Interviewer: The target is an ECF-subfamily RNA polymerase sigma-24 subunit from Odoribacter.

Target sequence: MDKNTTYQTGNTAATKFESLVNRLYVSLCFAANRFLGDKTAAQDIVQEAFARLWELQGKNKNIENIDNYMYMLVHNLSLEWLRTRKLQAKYLNNHPLKEVNIFNVIVEADVAMQILAEIEKLPPRSKQVMQLAFQGLDNQQIAQEINISVSSVKTLKYKSIDKLKAIFSSDTLLKILMIFG

Starting minibinder: MSFAERLARLPIMLRIFFRILERYLRRLRRAPSSEDAEEVEEEIEEATRTFEEFVERWLRPLQ

Modelled complex:
Amino acid sequence: MDKNTTYQTGNTAATKFESLVNRLYVSLCFAANRFLGDKTAAQDIVQEAFARLWELQGKNKNIENIDNYMYMLVHNLSLEWLRTRKLQAKYLNNHPLKEVNIFNVIVEADVAMQILAEIEKLPPRSKQVMQLAFQGLDNQQIAQEINISVSSVKTLKYKSIDKLKAIFSSDTLLKILMIFG
Amino acid sequence: MSFAERLARLPIMLRIFFRILERYLRRLRRAPSSEDAEEVEEEIEEATRTFEEFVERWLRPLQ
Repeated sequence: MDKNTTYQTGNTAATKFESLVNRLYVSLCFAANRFLGDKTAAQDIVQEAFARLWELQGKNKNIENIDNYMYMLVHNLSLEWLRTRKLQAKYLNNHPLKEVNIFNVIVEADVAMQILAEIEKLPPRSKQVMQLAFQGLDNQQIAQEINISVSSVKTLKYKSIDKLKAIFSSDTLLKILMIFG
Repeated sequence: MSFAERLARLPIMLRIFFRILERYLRRLRRAPSSEDAEEVEEEIEEATRTFEEFVERWLRPLQ
């Protein structure tokens, strides 16, 4: 006798992961390539990001907004790639290493999750604008995506950043301004 | 999605899967104990089964 009482079909971990790759892979590569100017590096970084996501999901870590998480992860991996490349260039030129401002833009996953959680609390239009900005779209792209003026995008961003300033510390605010400004 | 569209996307999933395996193999080589190594081996087995599901679904057209 079959112990079966309920089957769950068509919604497995494999199906969810494949759907996410199909939905995000090309746009993540495009965003990384715009940032890096290196198509091969962009592809490697995006593939690494999905591999890290797989490992996190195997450890049952909850991710509230996985799309925004993936854009944040690709962004941070891109910054690490640039930092490593600058260190290699300085090493080859036999130049003493100093702190480079680009390293101050690295956003840790915990901070990104806190920022995303506060973005979820924003009014609907502001939330849409900030989520798209977090994904790497510029003001014109956001305006086209949600069918509003570029001027309205700028106003909504400014208001949203003001609200976030009231919630986060000065160090976190700097990271917010570097992501959204 | 047509069969041809499925095949065009299979290399991306393969590249991601091999990167997943590379990460697990690196963890296995660095495992500090046999208990940690066994945990990684279980994760490899699960990832392999999941990848087999990808391949089967990609190679078998549905209605």

Designer: Every structure, and every verdict on whether binding rises, falls or holds, is computed rather than measured.

Interviewer: Would the binder bind better or worse after Met13Phe, Thr50Ala and Pro61Gln?

Designer: Better, by prediction. The binder shifts, and position 13 on its first helix keeps the target's Val21 while trading Phe17 for Glu18 and Asn22. On its second helix, Ala50 keeps target Trp54 but lets go of Ala14. Position 61 has no lasting contact either way. Binder Arg9 also gains a hydrogen bond to target Asn22. The aromatic ring may seat the helix better, though no single substitution can take the credit. All three carry forward into the reference, the best design so far.

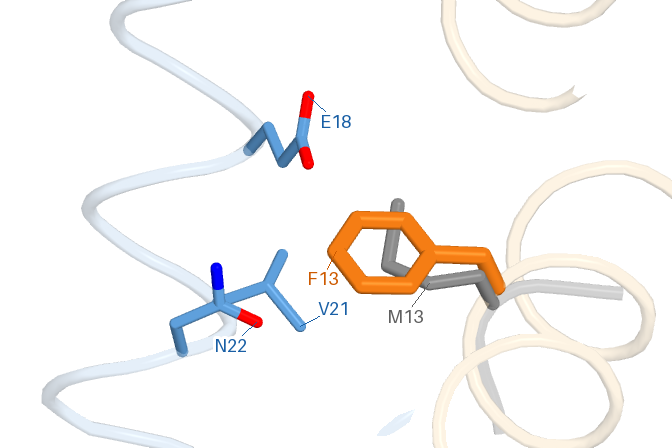
Met13Phe near target Glu18, Val21 and Asn22, with the old binder laid onto the new pose, the old side chain gray, the new one orange and target residues blue. These views use one predicted model apiece and draw its polar contacts as dashes; a bond that most other predictions lack is treated as absent in the text.

Interviewer: Does the variant with Ala4Pro, Phe13Gly and Arg19Lys hold the target more tightly?

Designer: Seemingly not; its predicted grip loosens sharply. Glycine loses the ring's packing against target Glu18, Val21 and Asn22. Binder Lys19 keeps the salt bridge to target Asp44 but drops the one to Glu48. Position 4 stays off the interface. Glycine and proline both tend to destabilize helices, which may compound the lost packing.

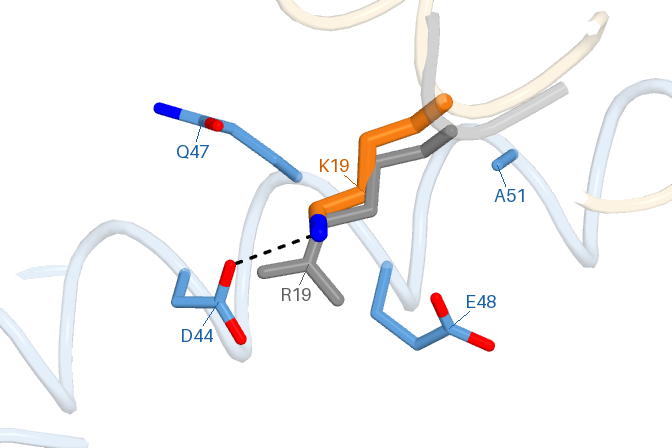
Arg19Lys beside target Asp44, Gln47, Glu48 and Ala51.

Interviewer: How does Arg9Glu stack up against the reference?

Designer: Behind it on computed binding. The arginine forms a salt bridge with target Glu18 and a hydrogen bond with Asn22, whereas glutamate only grazes Asn22. Placing a negative charge near the acidic Glu18 is a likely part of the cost.

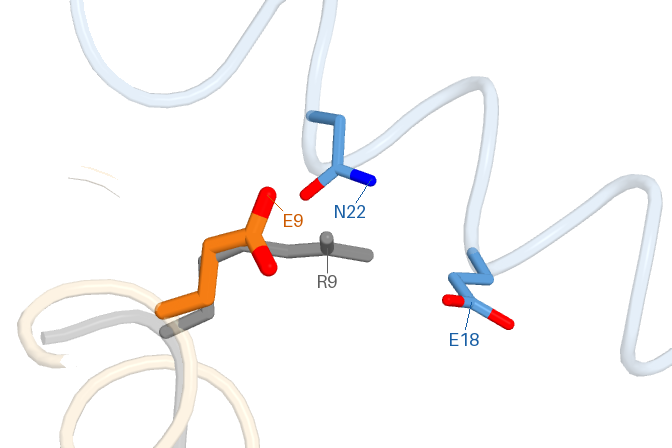
Arg9Glu with target Glu18 and Asn22.

Interviewer: Is the binder improved by Phe54Ser?

Designer: It appears not; modelled binding worsens. This second-helix phenylalanine rests against target Glu18, while serine only skims Glu18 and Ala14. Binder Arg27 also stops packing against target Glu55. Serine is probably too small and polar to cover this patch.

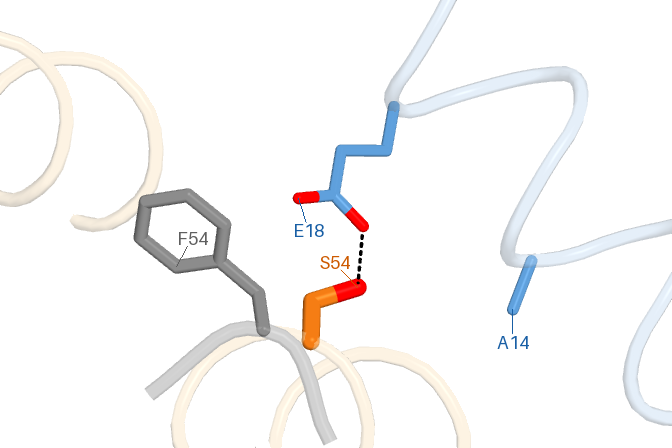
Phe54Ser next to target Ala14 and Glu18.

Interviewer: Would binding be better or worse after Ala4Lys, Arg19Thr and Arg23Gln?

Designer: Far worse, the prediction says. In the reference, binder Arg19 pairs with target Asp44 and Glu48, and binder Arg23 with target Glu48 and Glu55, while Ala4 makes no steady contact. The variant cannot be placed reliably, so its contacts are unknown. I suspect that two shorter, neutral side chains leave this acidic stretch short of partners.

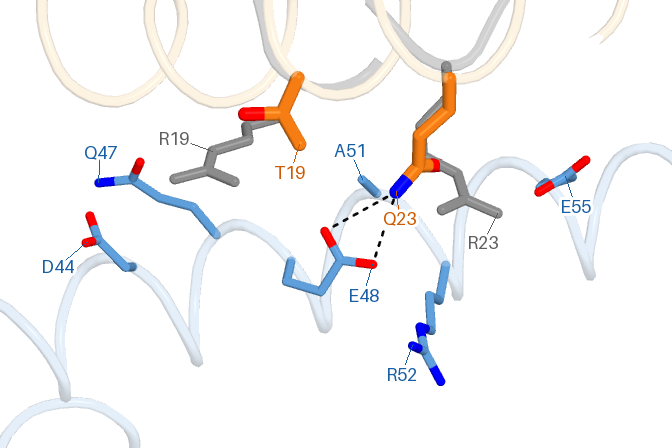
Arg23Gln and Arg19Thr, with target residues including Asp44, Glu48 and Glu55.

Interviewer: Do Phe13Leu, Ala47Val and Ala50Leu give a tighter hold?

Designer: Seemingly not; the hold is expected to loosen. Leu13 keeps target Glu18 and Val21 but loses Asn22. Val47 meets target Trp54 as alanine does, and Leu50 touches both Trp54 and Ala14. The binder shifts, perhaps because the bulkier pair crowds Trp54, but the missing ring at 13 could matter as much.

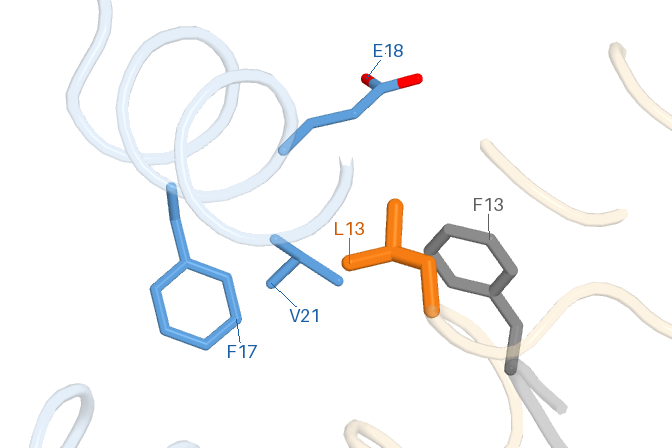
Phe13Leu near target Phe17, Glu18 and Val21, with the old binder laid onto the new pose.

Interviewer: Where does the variant with Ile12Gly, Arg27Gln and Ala50Val stand against the reference?

Designer: Far behind in predicted binding, with no trustworthy bound structure. In the reference, Ile12 leans on target Tyr25, Arg27 forms a salt bridge with target Glu55, and Ala50 touches target Trp54. Stripping a hydrophobic contact and a charge pair from opposite ends of the first helix's binding face could explain it, although valine's extra bulk may contribute.

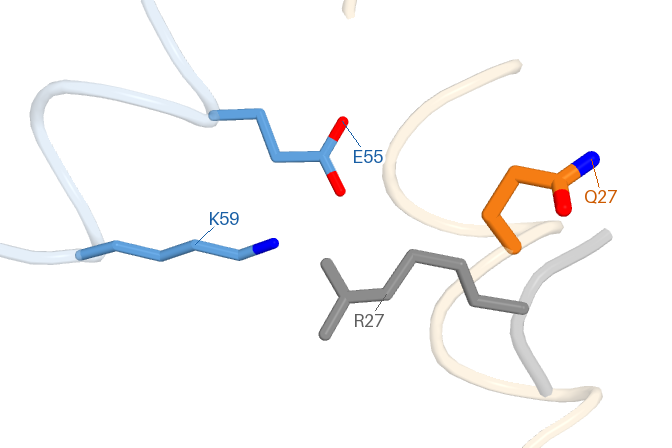
Arg27Gln near target Glu55 and Lys59, with the variant laid onto the earlier design's pose.

Interviewer: Does Pro11Arg improve the binder?

Designer: It appears so; computed binding strengthens, and Arg11 joins the reference. Neither residue has a steady contact with the target, so contacts don't explain the gain. Proline lacks the backbone hydrogen that helices use for hydrogen bonding, and replacing it may steady the first helix.

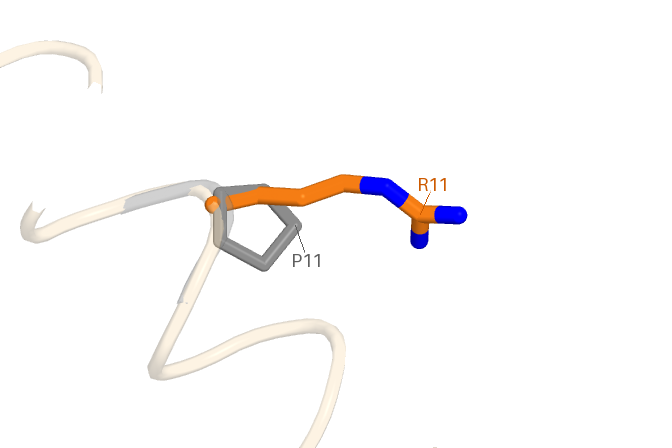
Pro11Arg, with no target residue close enough to draw.

Interviewer: Better or worse after Ile16Ala, Arg23Met and Ala47Arg?

Designer: Much worse, by prediction, and no dependable placement emerges. Binder Ile16 normally nestles among target Phe17, Val21, Gln47 and Phe50, a largely hydrophobic site that alanine would underfill. Methionine cannot replace Arg23's salt bridges to target Glu48 and Glu55, and Arg47 puts a long, charged chain where alanine meets target Trp54. Any of these could be responsible.

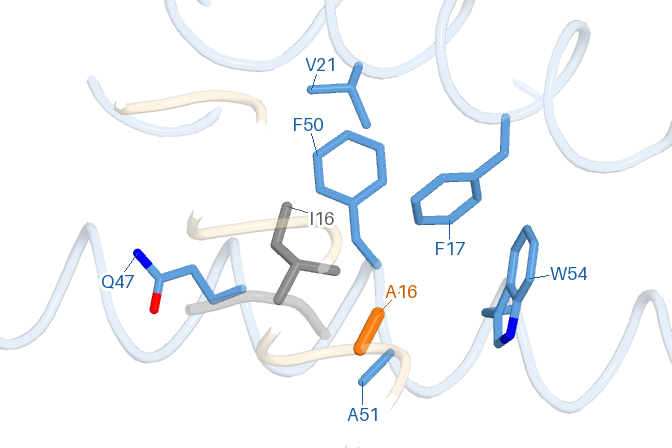
Ile16Ala among target residues including Phe17, Val21, Gln47 and Phe50.

Interviewer: Does the variant with Phe13Trp, Ala50Gly and Arg57Leu grip more tightly?

Designer: Seemingly not; its modelled grip weakens. Position 13 moves from target Glu18 and Val21 to Phe17. Gly50 loses target Trp54 and hardly reaches Ala14. Leu57 gives up the salt bridge to target Glu18 and only brushes Thr9 and Thr15. A new hydrogen bond from binder Glu53 to target Thr12 apparently fails to compensate.

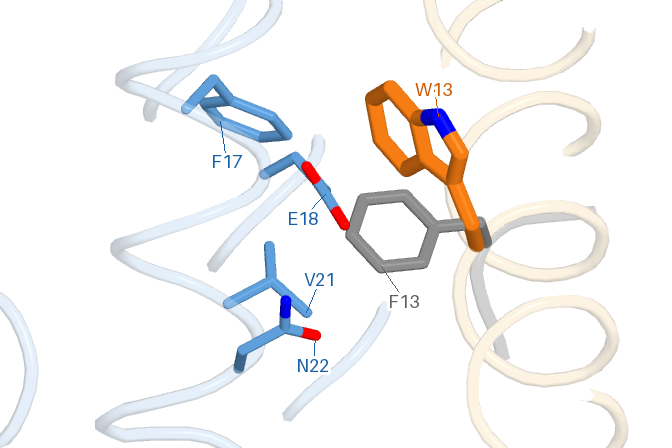
Phe13Trp with target Phe17, Glu18, Val21 and Asn22.

Interviewer: How does Arg49Glu compare with the reference?

Designer: Roughly level in predicted binding, so it is not kept. Neither side chain at this second-helix position engages the target consistently, which probably explains why reversing the charge matters so little.

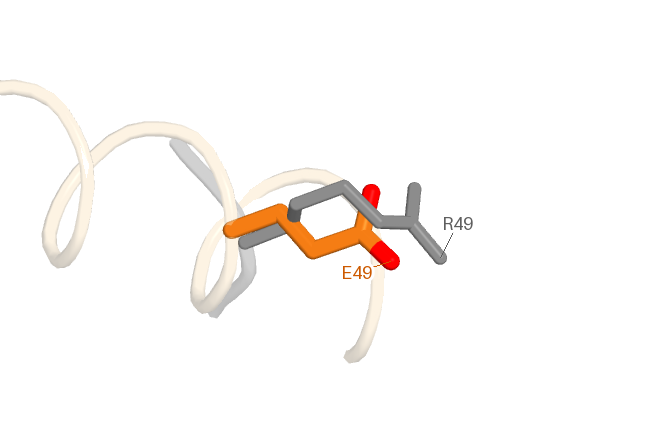
Arg49Glu, with no target residue near enough to show.

Interviewer: Is the binder improved by Ile12Phe, Tyr24Glu and Arg57Lys?

Designer: It appears not; computed binding falls steeply. Phe12 keeps target Tyr25 and adds Cys29, Gln43, Val46 and Gln47, and Lys57 preserves the salt bridge to target Glu18. Glu24, however, loses tyrosine's hydrogen bond to target Trp54 and its packing against Trp54 and Glu55. That loss, with an acid now near Glu55, is my main suspect, though it is not isolated.

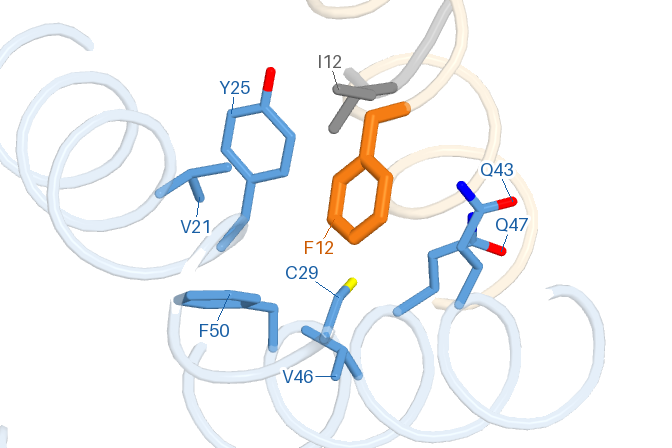
Ile12Phe with target residues including Tyr25, Cys29, Gln43, Val46 and Gln47.

Interviewer: Would it bind better or worse with Arg9Gln, Phe13Asp and Arg19Gln?

Designer: Far worse is the prediction, and the complex is too uncertain to read. In the reference, Arg9 touches target Asn22, Phe13 covers target Glu18 and Val21, and Arg19 bridges target Asp44 and Glu48. Aspartate would bring a like charge toward Glu18, and Gln19 cannot form salt bridges. Both are plausible causes.

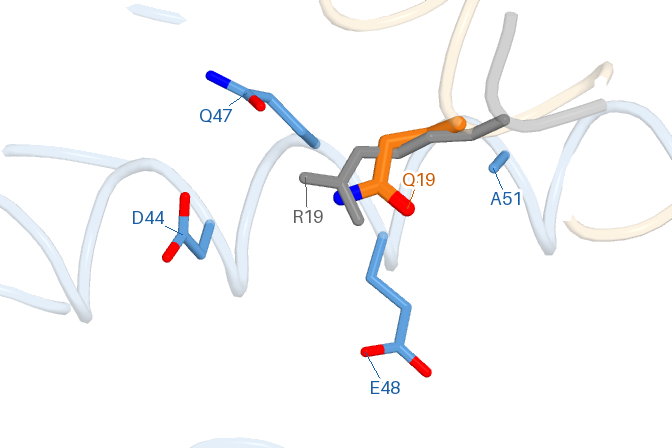
Arg19Gln beside target Asp44, Gln47, Glu48 and Ala51.

Interviewer: Does the variant with Arg19Lys, Phe54Ile and Trp58Lys hold on more tightly?

Designer: Seemingly yes; predicted binding improves, and all three enter the reference. Lys58 forms a salt bridge with target Glu18, where the tryptophan has no lasting contact. Ile54 keeps target Glu18 and adds Ala14. Lys19 retains the bridge to target Asp44 but now only packs against Glu48. Binder Phe51 also settles against target Phe17 and Trp54. The new charge pair and packing may both help, and lysine at 19 looks an unlikely main cause of the earlier drop with Ala4Pro and Phe13Gly.

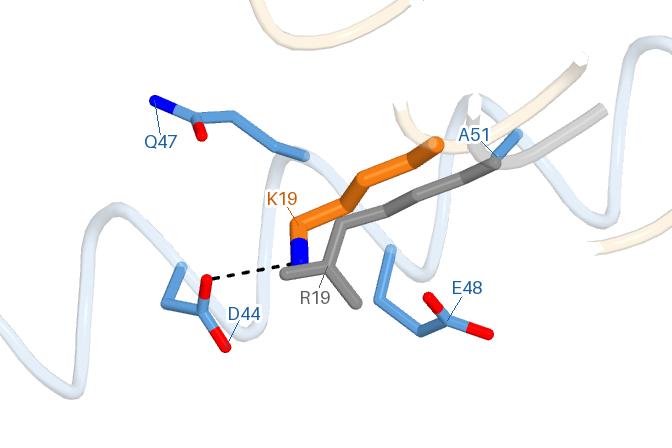
Arg19Lys with target Asp44, Gln47, Glu48 and Ala51.

Interviewer: How do Lys19His, Tyr24His and Phe51Val stack up against the reference?

Designer: Far behind it on modelled binding. His19 hydrogen-bonds to target Asp44, Gln47 and Glu48, but histidine is mostly neutral and the salt bridge is gone. His24 only grazes target Trp54, losing tyrosine's hydrogen bond and packing, and Val51 falls short of target Phe17 and Trp54. Weaker charge pairing and a less buried Trp54 probably both count.

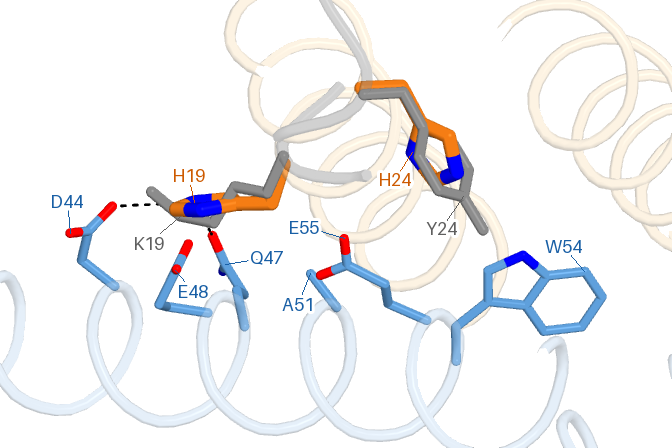
Lys19His and Tyr24His, with target residues including Asp44, Glu48, Trp54 and Glu55.

Interviewer: Is the binder improved by Arg9Gln?

Designer: It appears not; expected binding is about the same, and Arg9 stays. Glutamine loses the hydrogen bond to target Asn22 and makes only glancing contact. That bond therefore seems dispensable, which suggests that Arg9Glu suffers mainly from its negative charge.

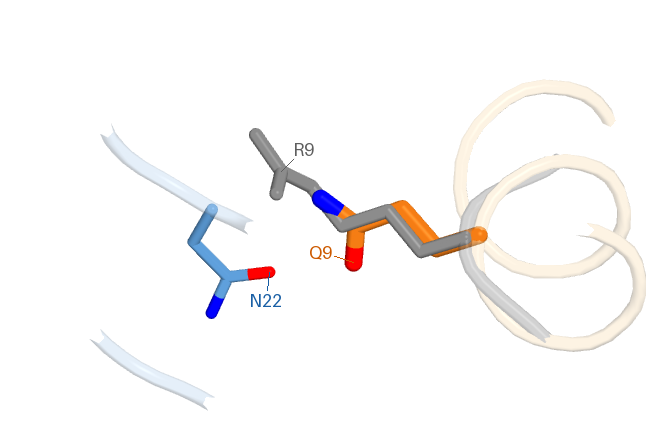
Arg9Gln beside target Asn22.

Interviewer: Which design is best overall?

Designer: The one carrying Pro11Arg, Met13Phe, Arg19Lys, Thr50Ala, Phe54Ile, Trp58Lys and Pro61Gln. It is predicted to bind far better than the start, with a confidently modelled interface.

Final sequence: MSFAERLARLRIFLRIFFKILERYLRRLRRAPSSEDAEEVEEEIEEATRAFEEIVERKLRQLQ

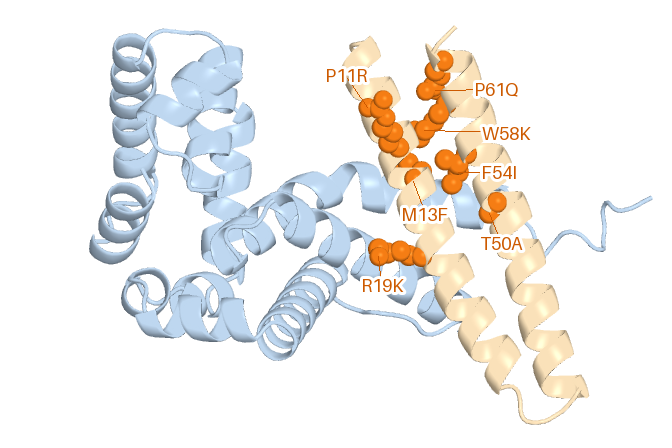
The whole final complex, with the target pale blue, the binder pale orange and side chains that differ from the start as orange spheres.

Interviewer: What does this target want from a binder?

Designer: The predictions favor a hydrophobic center bordered by positive charge. On the binder's first helix, Ile12 meets target Tyr25, Phe13 covers target Glu18 and Val21, and Ile16 fills the site by target Phe17 and Phe50. Target Trp54 is enclosed by binder Ile20, the aromatic Tyr24 and Phe51, and small alanines at 47 and 50. Binder position 54 suits a sizeable hydrophobic residue.

Around that center, they favor lysine or arginine at binder positions 19, 23 and 27, facing target Asp44, Glu48 and Glu55, and at 57 and 58, facing target Glu18.

In the binder, they disfavor an acid at 9, proline at 11 and serine at 54. With less certainty, because those substitutions come in groups, they also argue against glycine at the interface, acids at 13 or 24, bulk at 47 and 50, smaller residues at 16, 24 or 51, and neutralizing the charges that face the target's acids.